The binder covered a patch at the N-terminal end of dUTP diphosphatase, made up of a short, hydrophobic strand and the proline- and lysine-containing loop that follows it.

Target sequence: MKVVLLSPGAKIPKRADEYAAGYDVFTPTDVTIKPGRNVVKLDIAIELNPKTEGNMRPRSGFSVNGMEGVSIEEPDVLKRFDADVLDGTIDENYRGNVGVIIKSYETTPFIIKQGTKIAQLVVKDYVSDPFEVVTELSQTERGVQGFGHTGTM

Starting minibinder, 84 residues: ERFTEADIENLSQAEREALWDELQAGIKAEFGPDVEAAFVIDEDGNLTVQYRAESEEETSNEISDPMAMRIFERVYHEVLRRRQ

Folding the sequences together gives this model.
Amino acid sequence: MKVVLLSPGAKIPKRADEYAAGYDVFTPTDVTIKPGRNVVKLDIAIELNPKTEGNMRPRSGFSVNGMEGVSIEEPDVLKRFDADVLDGTIDENYRGNVGVIIKSYETTPFIIKQGTKIAQLVVKDYVSDPFEVVTELSQTERGVQGFGHTGTM
Amino acid sequence: ERFTEADIENLSQAEREALWDELQAGIKAEFGPDVEAAFVIDEDGNLTVQYRAESEEETSNEISDPMAMRIFERVYHEVLRRRQ
Repeated sequence: MKVVLLSPGAKIPKRADEYAAGYDVFTPTDVTIKPGRNVVKLDIAIELNPKTEGNMRPRSGFSVNGMEGVSIEEPDVLKRFDADVLDGTIDENYRGNVGVIIKSYETTPFIIKQGTKIAQLVVKDYVSDPFEVVTELSQTERGVQGFGHTGTM
Repeated sequence: ERFTEADIENLSQAEREALWDELQAGIKAEFGPDVEAAFVIDEDGNLTVQYRAESEEETSNEISDPMAMRIFERVYHEVLRRRQ
């Protein structure tokens, strides 16, 4: 996949190892996160392979431990902040600056430092077959059973 | 001369900032004040320099020109020379 770096702080997405499901992505500068929704630009553009999509996803550690950053008042003291990365789709033909959507539950702003692993980008094949309207579906063991199907002993 | 992503990754942050600032100045002097350069890294890790209009919104095409790459090569080697 081709990548364009749009600023001096931009970093190439990197897998942690050859078995990693996604690519770590990084903040190109210090970024102020305000209460509510934020779009954090990564200062990269990517060219996805044909019939693939990008999925911006949270890192596993951020969902449990909060997001590492600093307060405006104490910029040298690392703290954990209550914020989430929201899932985002990057279409195959998108060539713009890639963004990460962050929802902060804090009541005041905080700062994510430059070079922070803020999210992961997962690239997957997608299916674009048209839907066919039918009168019946093939049968399966699950059938019409809904969420959380569990067998009884 | 061929460059790769490693040639950028091996620079310090201060060196990257100097490279960017001086590259942008050289690109604007050659192609006009309303453009900016970007690094394009392909699937094989090869690095090229392209430029585009600074004020264009998404989906603008980057422009490839051999002079942009020559400007980059000159600036890159000048930045490395400062390591002495």

All structures and effects on binding described here were computed, and none was measured.

In the starting model, the binder's first strand ran alongside the target strand, with backbone hydrogen bonds from binder F39 and I41 to target L5 and V3, respectively. The binder's first two helices faced the target loop. Each mutant was made from, and compared with, the baseline, meaning the best design up to that point.

E9M, in the binder's first helix, was predicted to weaken binding. The glutamate had formed a salt bridge with target K14, and the mutant could not be placed reliably on the target. Methionine is long but uncharged, so loss of the charge pair was a likely cause.

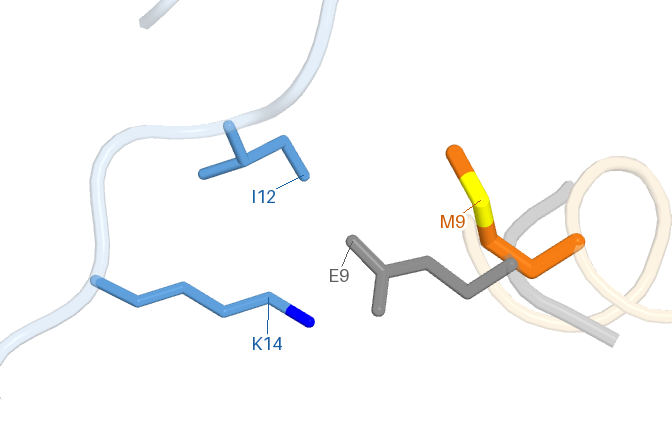
E9M is shown with the old side chain in gray, the new one in orange, and target residues I12 and K14 in blue. Throughout, dashed lines are the polar contacts of just the one model drawn; some don't hold up in repeat predictions, and the text doesn't count them.

Q13D in the second helix, combined with E43D in a loop, left the modelled interface about as good as before. D13 kept only a faint contact with target Q114, while D43 still lay against target M1 and added hydrogen bonds to the backbone of M1 and K2. These bonds brought no net benefit to the pair, which was not kept.

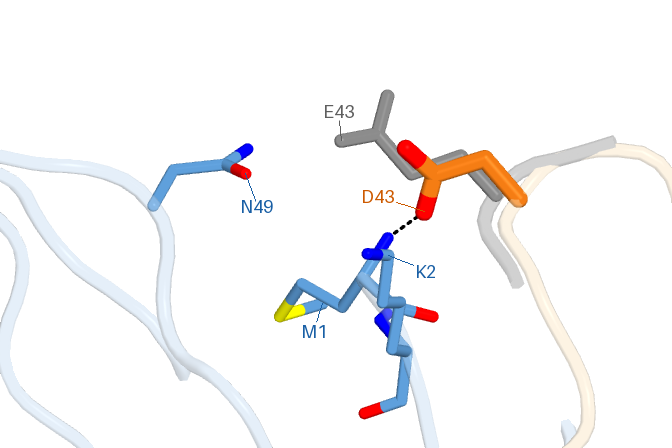
E43D is shown with target M1, K2 and N49.

D42E, in the first strand, made no appreciable difference to predicted binding. The aspartate had only grazed target M1 and K2, whereas the longer glutamate reached K2 and formed a salt bridge. Elsewhere, binder R16 came close to the like-charged target K11, which may have offset the new attraction.

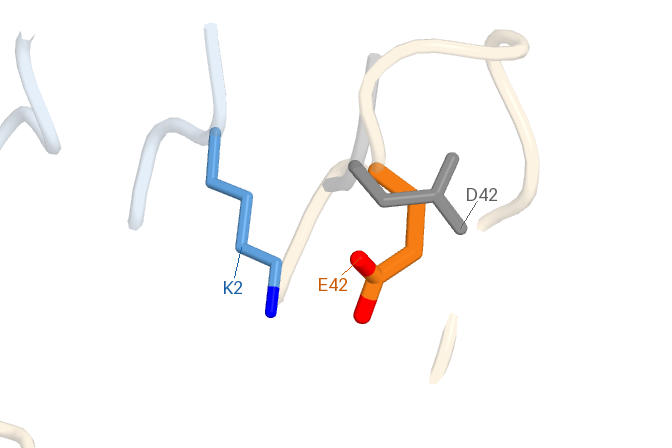
D42E is shown beside target K2.

W20I, in the second helix, brought a large predicted loss. The tryptophan had rested across target L5, L6, S7 and P8, where the strand gives way to the loop, and no dependable binding arrangement emerged without it. Isoleucine is also hydrophobic, but was probably too small to cover the same surface.

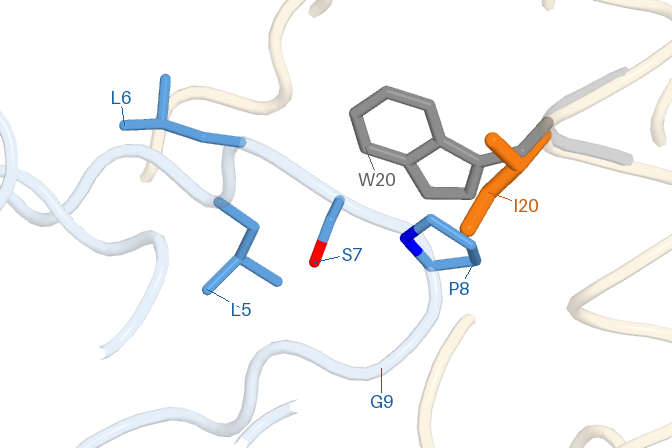
The W20I mutant is laid onto the baseline pose, with target residues L5 to G9.

The modelled interface deteriorated with E9P. The side chain that had paired with target K14 was again removed, and the binder's position became uncertain. Proline can also disturb a helix, although the similar result with methionine suggested that losing the glutamate was explanation enough.

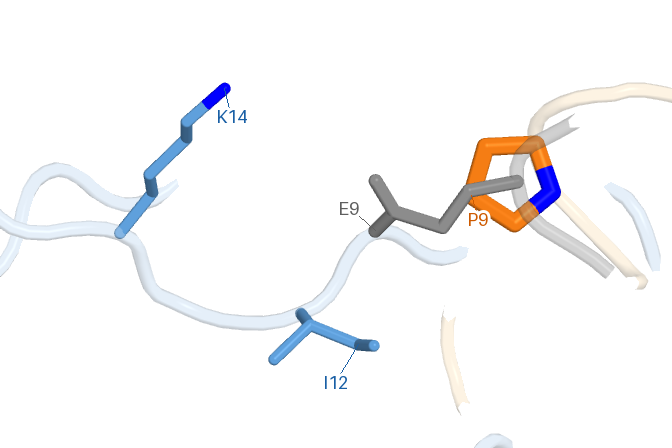
E9P is shown with target I12 and K14.

R52I, in the second strand, was expected to be neutral. Arginine and isoleucine both lay at the very edge of contact with target L6. Binder T59 gained a contact with target R95, but the mutant did not displace the baseline.

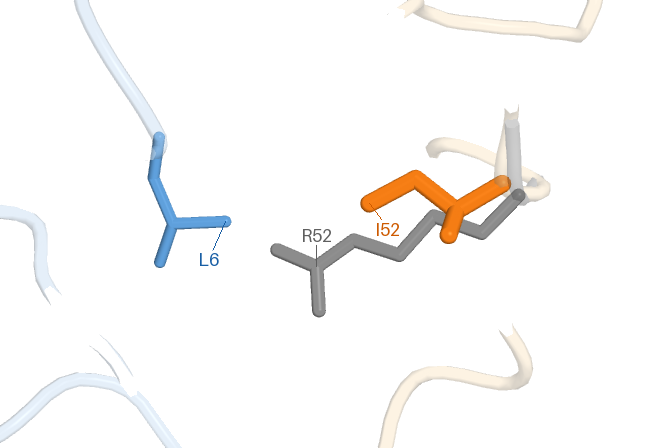
R52I is shown near target L6.

Together, E9D and E43R were expected to hurt. In the baseline, E9 paired with target K14 and E43 leaned on target M1, but the mutant gave no trustworthy complex for comparison. Aspartate may have been too short to reach the lysine, or arginine may have been unwelcome near target K2; the two effects could not be separated.

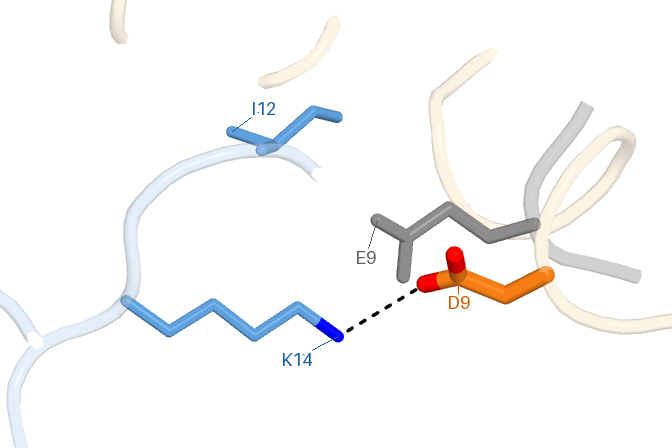
E9D is shown with target I12 and K14.

The mutant carrying Q13K and I41Q was expected to be a much weaker binder. Q13 had only skimmed target P8, G9 and Q114, whereas I41 had joined the strand pairing and nestled against target V3 and I12. The mutant's placement was unresolved. The old contacts cast more suspicion on I41Q, though this pair alone could not assign the loss.

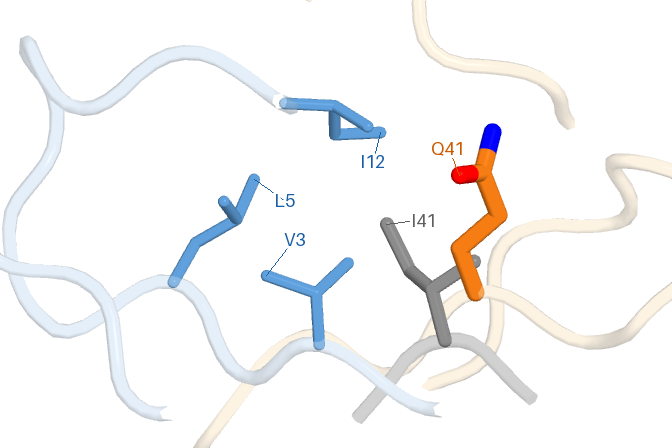
I41Q is shown with target V3, L5 and I12.

A38T, in the first strand, left predicted binding essentially unchanged. Alanine had scarcely reached target V4, L5 and L6, and threonine made firmer contact with V4 alone. Binder R16 also approached the positive charge of target K11. The added contact was perhaps too small to matter, or was cancelled by that repulsion.

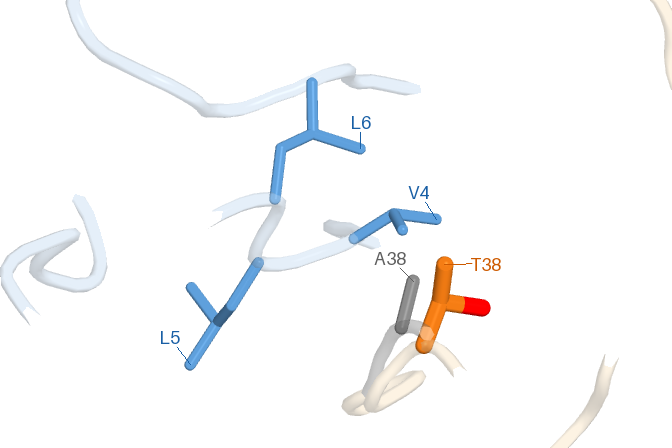
A38T is shown facing target V4, L5 and L6.

The loop edit E58L produced neither a predicted gain nor a loss. Glancing contacts with target Y94 and G96 were exchanged for equally light ones with V4 and R95. A hydrophobic side chain apparently offered little where it did not settle against the target.

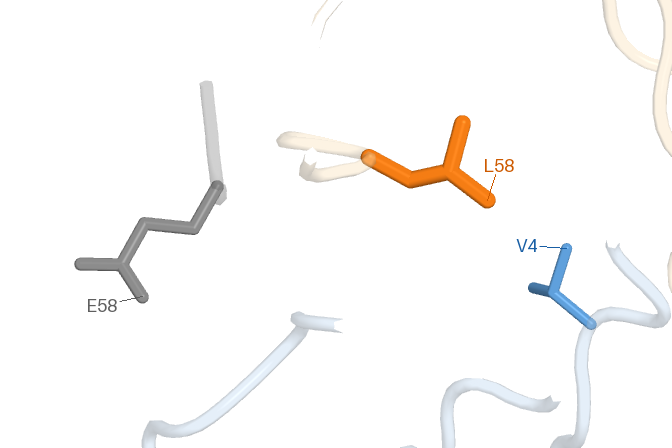
E58L is shown near target V4, with the baseline binder laid onto the mutant's pose.

W20E was predicted to weaken binding severely. The ring's contacts with target L5 through P8 gave way to a poorly defined complex. Glutamate lacks the broad face of tryptophan and would bring a charge to a largely nonpolar patch. Since isoleucine had also fared badly, the missing ring was the simplest shared explanation.

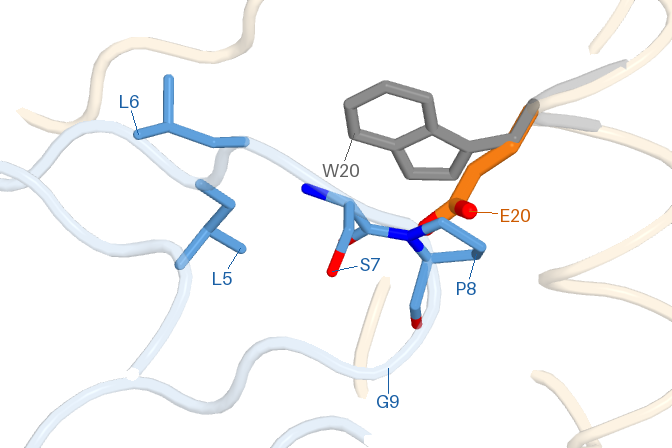
The W20E mutant is superimposed on the baseline pose, with target residues L5 to G9.

With R16I and W20L, both in the second helix, the modelled interface deteriorated sharply. R16 had made only marginal contact with target P8, A10 and K11, in contrast to the broad footprint of W20, and neither replacement could be located with confidence. The result fitted a need for tryptophan's size and flatness, although R16I may have contributed.

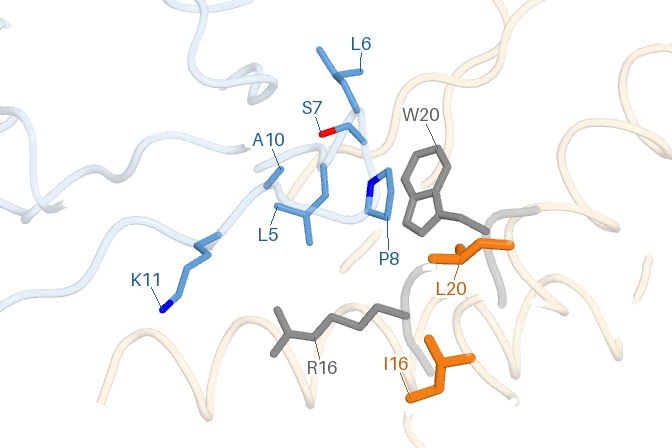
The mutant with W20L and R16I is laid onto the baseline pose, with target L5 to P8, A10 and K11.

I41Q on its own gave a large predicted loss. The contacts with target V3 and I12 could no longer be established, as the binder lacked a reliable position. Glutamine can make the same backbone hydrogen bond as isoleucine, so the loss pointed to the side chain: a branched, nonpolar group suits both a strand and these hydrophobic neighbours. The starting design remained the baseline.

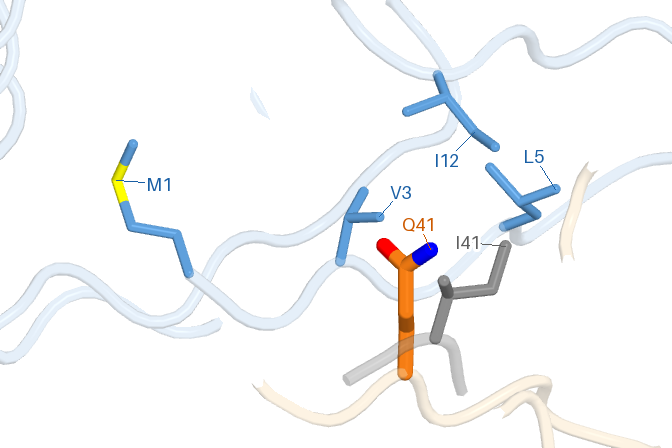
The I41Q mutant is laid onto the baseline pose, with target M1, V3, L5 and I12.

E62L, in a binder loop, was predicted to strengthen binding. Glutamate had hardly reached target V4, whereas leucine sat against it. Nearby, binder T59 gained contacts with target V4 and A45 and a backbone hydrogen bond with R95. Replacing a charge beside the valine with a nonpolar group plausibly let the loop lie closer. This mutant became the baseline.

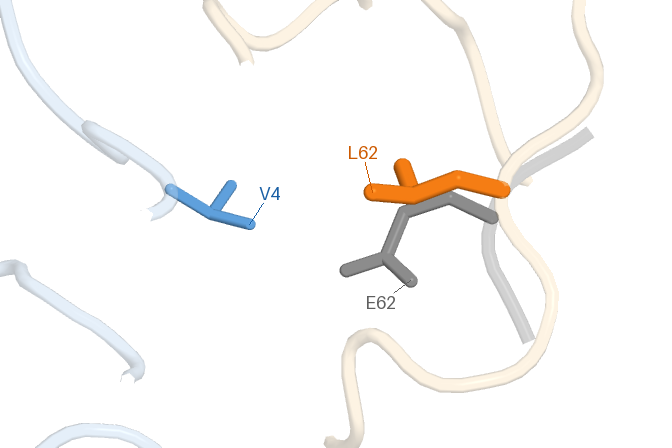
E62L is shown beside target V4.

Q13N and R16M, made together in the second helix, were expected to hurt greatly. In the new baseline, Q13 rested on target Q114 and R16 brushed target P8 and K11; the mutant had no well-determined arrangement. The shorter asparagine might have lost its reach to Q114, but these modest contacts did not readily explain so large an effect.

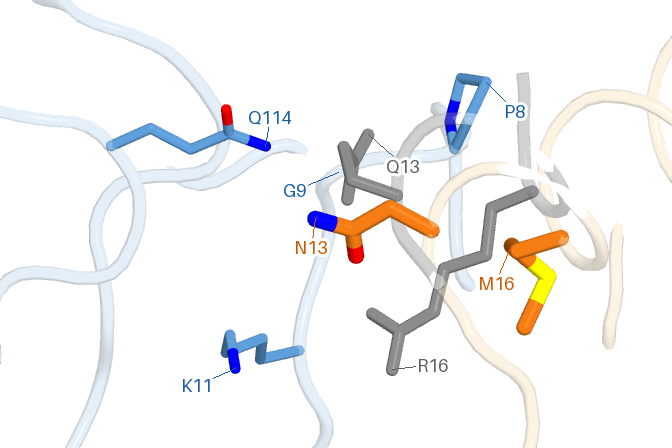
Q13N and R16M are shown with target P8, G9, K11 and Q114.

Combining R16Y with E43Y gave what was expected to be a weaker binder. Y16 pressed against target P8, but binder E17 lost its own contact with that proline. Y43 retained the contact with target M1 while giving up the one that E43 had made with K2. Either displacement of E17 or removal of an acid near the lysine could have been responsible, and neither edit was kept.

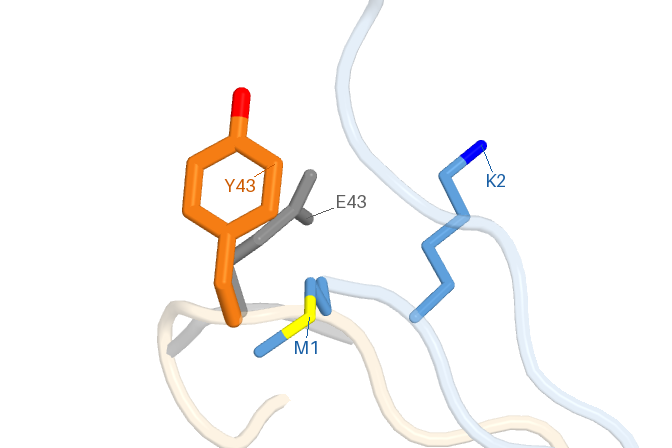
E43Y is shown with target M1 and K2.

A38L brought a large predicted gain. Where alanine had made only slight contact with the target strand, leucine engaged both V4 and L6. Alternate residues of an extended chain point the same way, so these two offered a shared hydrophobic surface. Threonine had engaged only V4, on the earlier baseline, which suggested that spanning both mattered. A38L joined E62L in the baseline.

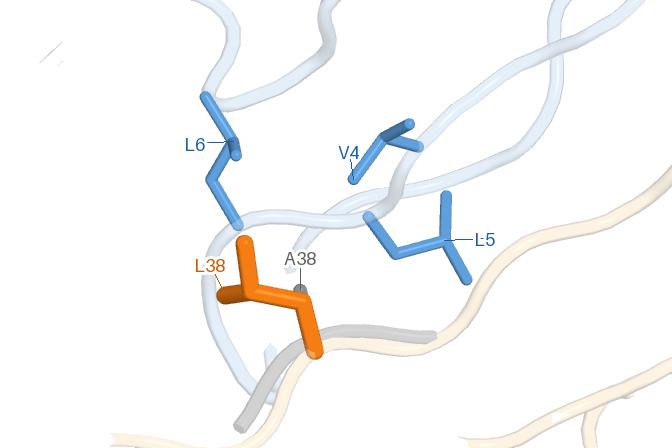
A38L is shown facing target V4, L5 and L6.

The modelled interface improved with E5A in the first helix and R16M in the second, and both were kept. A5 gave up a salt bridge to target K14 and most of the contact with I12, although binder E9 still engaged both. M16 lay against target P8 and removed a positive charge from beside target K11. That relief was a plausible source of the gain, but neither edit was tested alone, and R16M had accompanied a large predicted loss when paired with Q13N on the previous baseline.

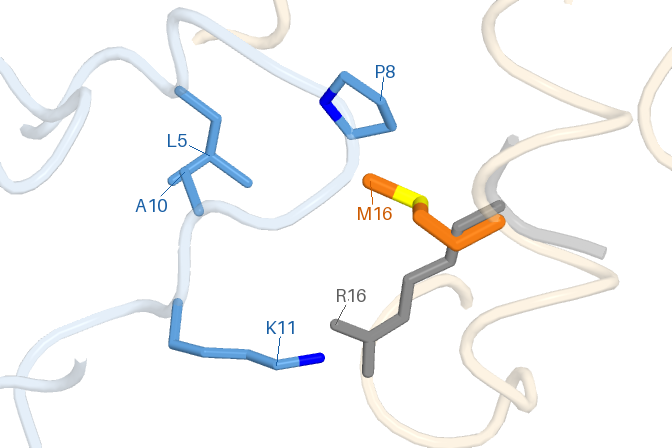
R16M is shown with target L5, P8, A10 and K11.

The best design overall carried E5A, R16M, A38L and E62L. Its interface was modelled with confidence, and it was expected to be a much stronger binder than the starting design.

Final sequence: ERFTAADIENLSQAEMEALWDELQAGIKAEFGPDVEALFVIDEDGNLTVQYRAESEEETSNLISDPMAMRIFERVYHEVLRRRQ

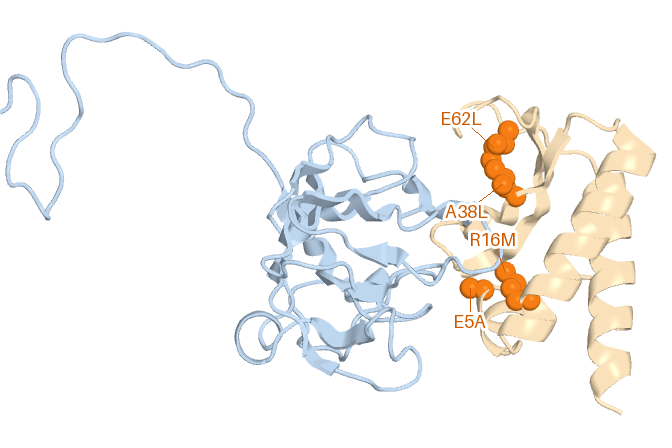
The whole final complex is shown with the target in pale blue, the binder in pale orange, and the side chains that differ from the start as orange spheres.

Taken together, the predictions favored a binder that paired with the target's N-terminal strand through the backbone of F39 and I41 and surrounded that pairing with well-fitted nonpolar side chains. These were isoleucine at binder position 41 against target V3 and I12, leucine at 38 across V4 and L6, leucine at 62 on V4, and tryptophan at 20 over L6, S7 and P8. Around this core, the preferred design kept glutamate at 9 for target K14, glutamine at 13 for hydrogen bonds to K11 and the P8 backbone, and threonine at 59 against V4, A45 and the R95 backbone. Methionine at 16 was favored only in the combination that included alanine at 5.

The predictions argued against replacing binder W20 with a smaller side chain, making position 41 polar, or giving up the glutamate at 9. Extra polar contacts near the target's first two residues brought no net predicted benefit, nor did hydrophobic residues at binder positions 52 and 58, which only skirted the target. The clearest predicted gains came where a nonpolar side chain reached the hydrophobic surface formed by target V4 and L6.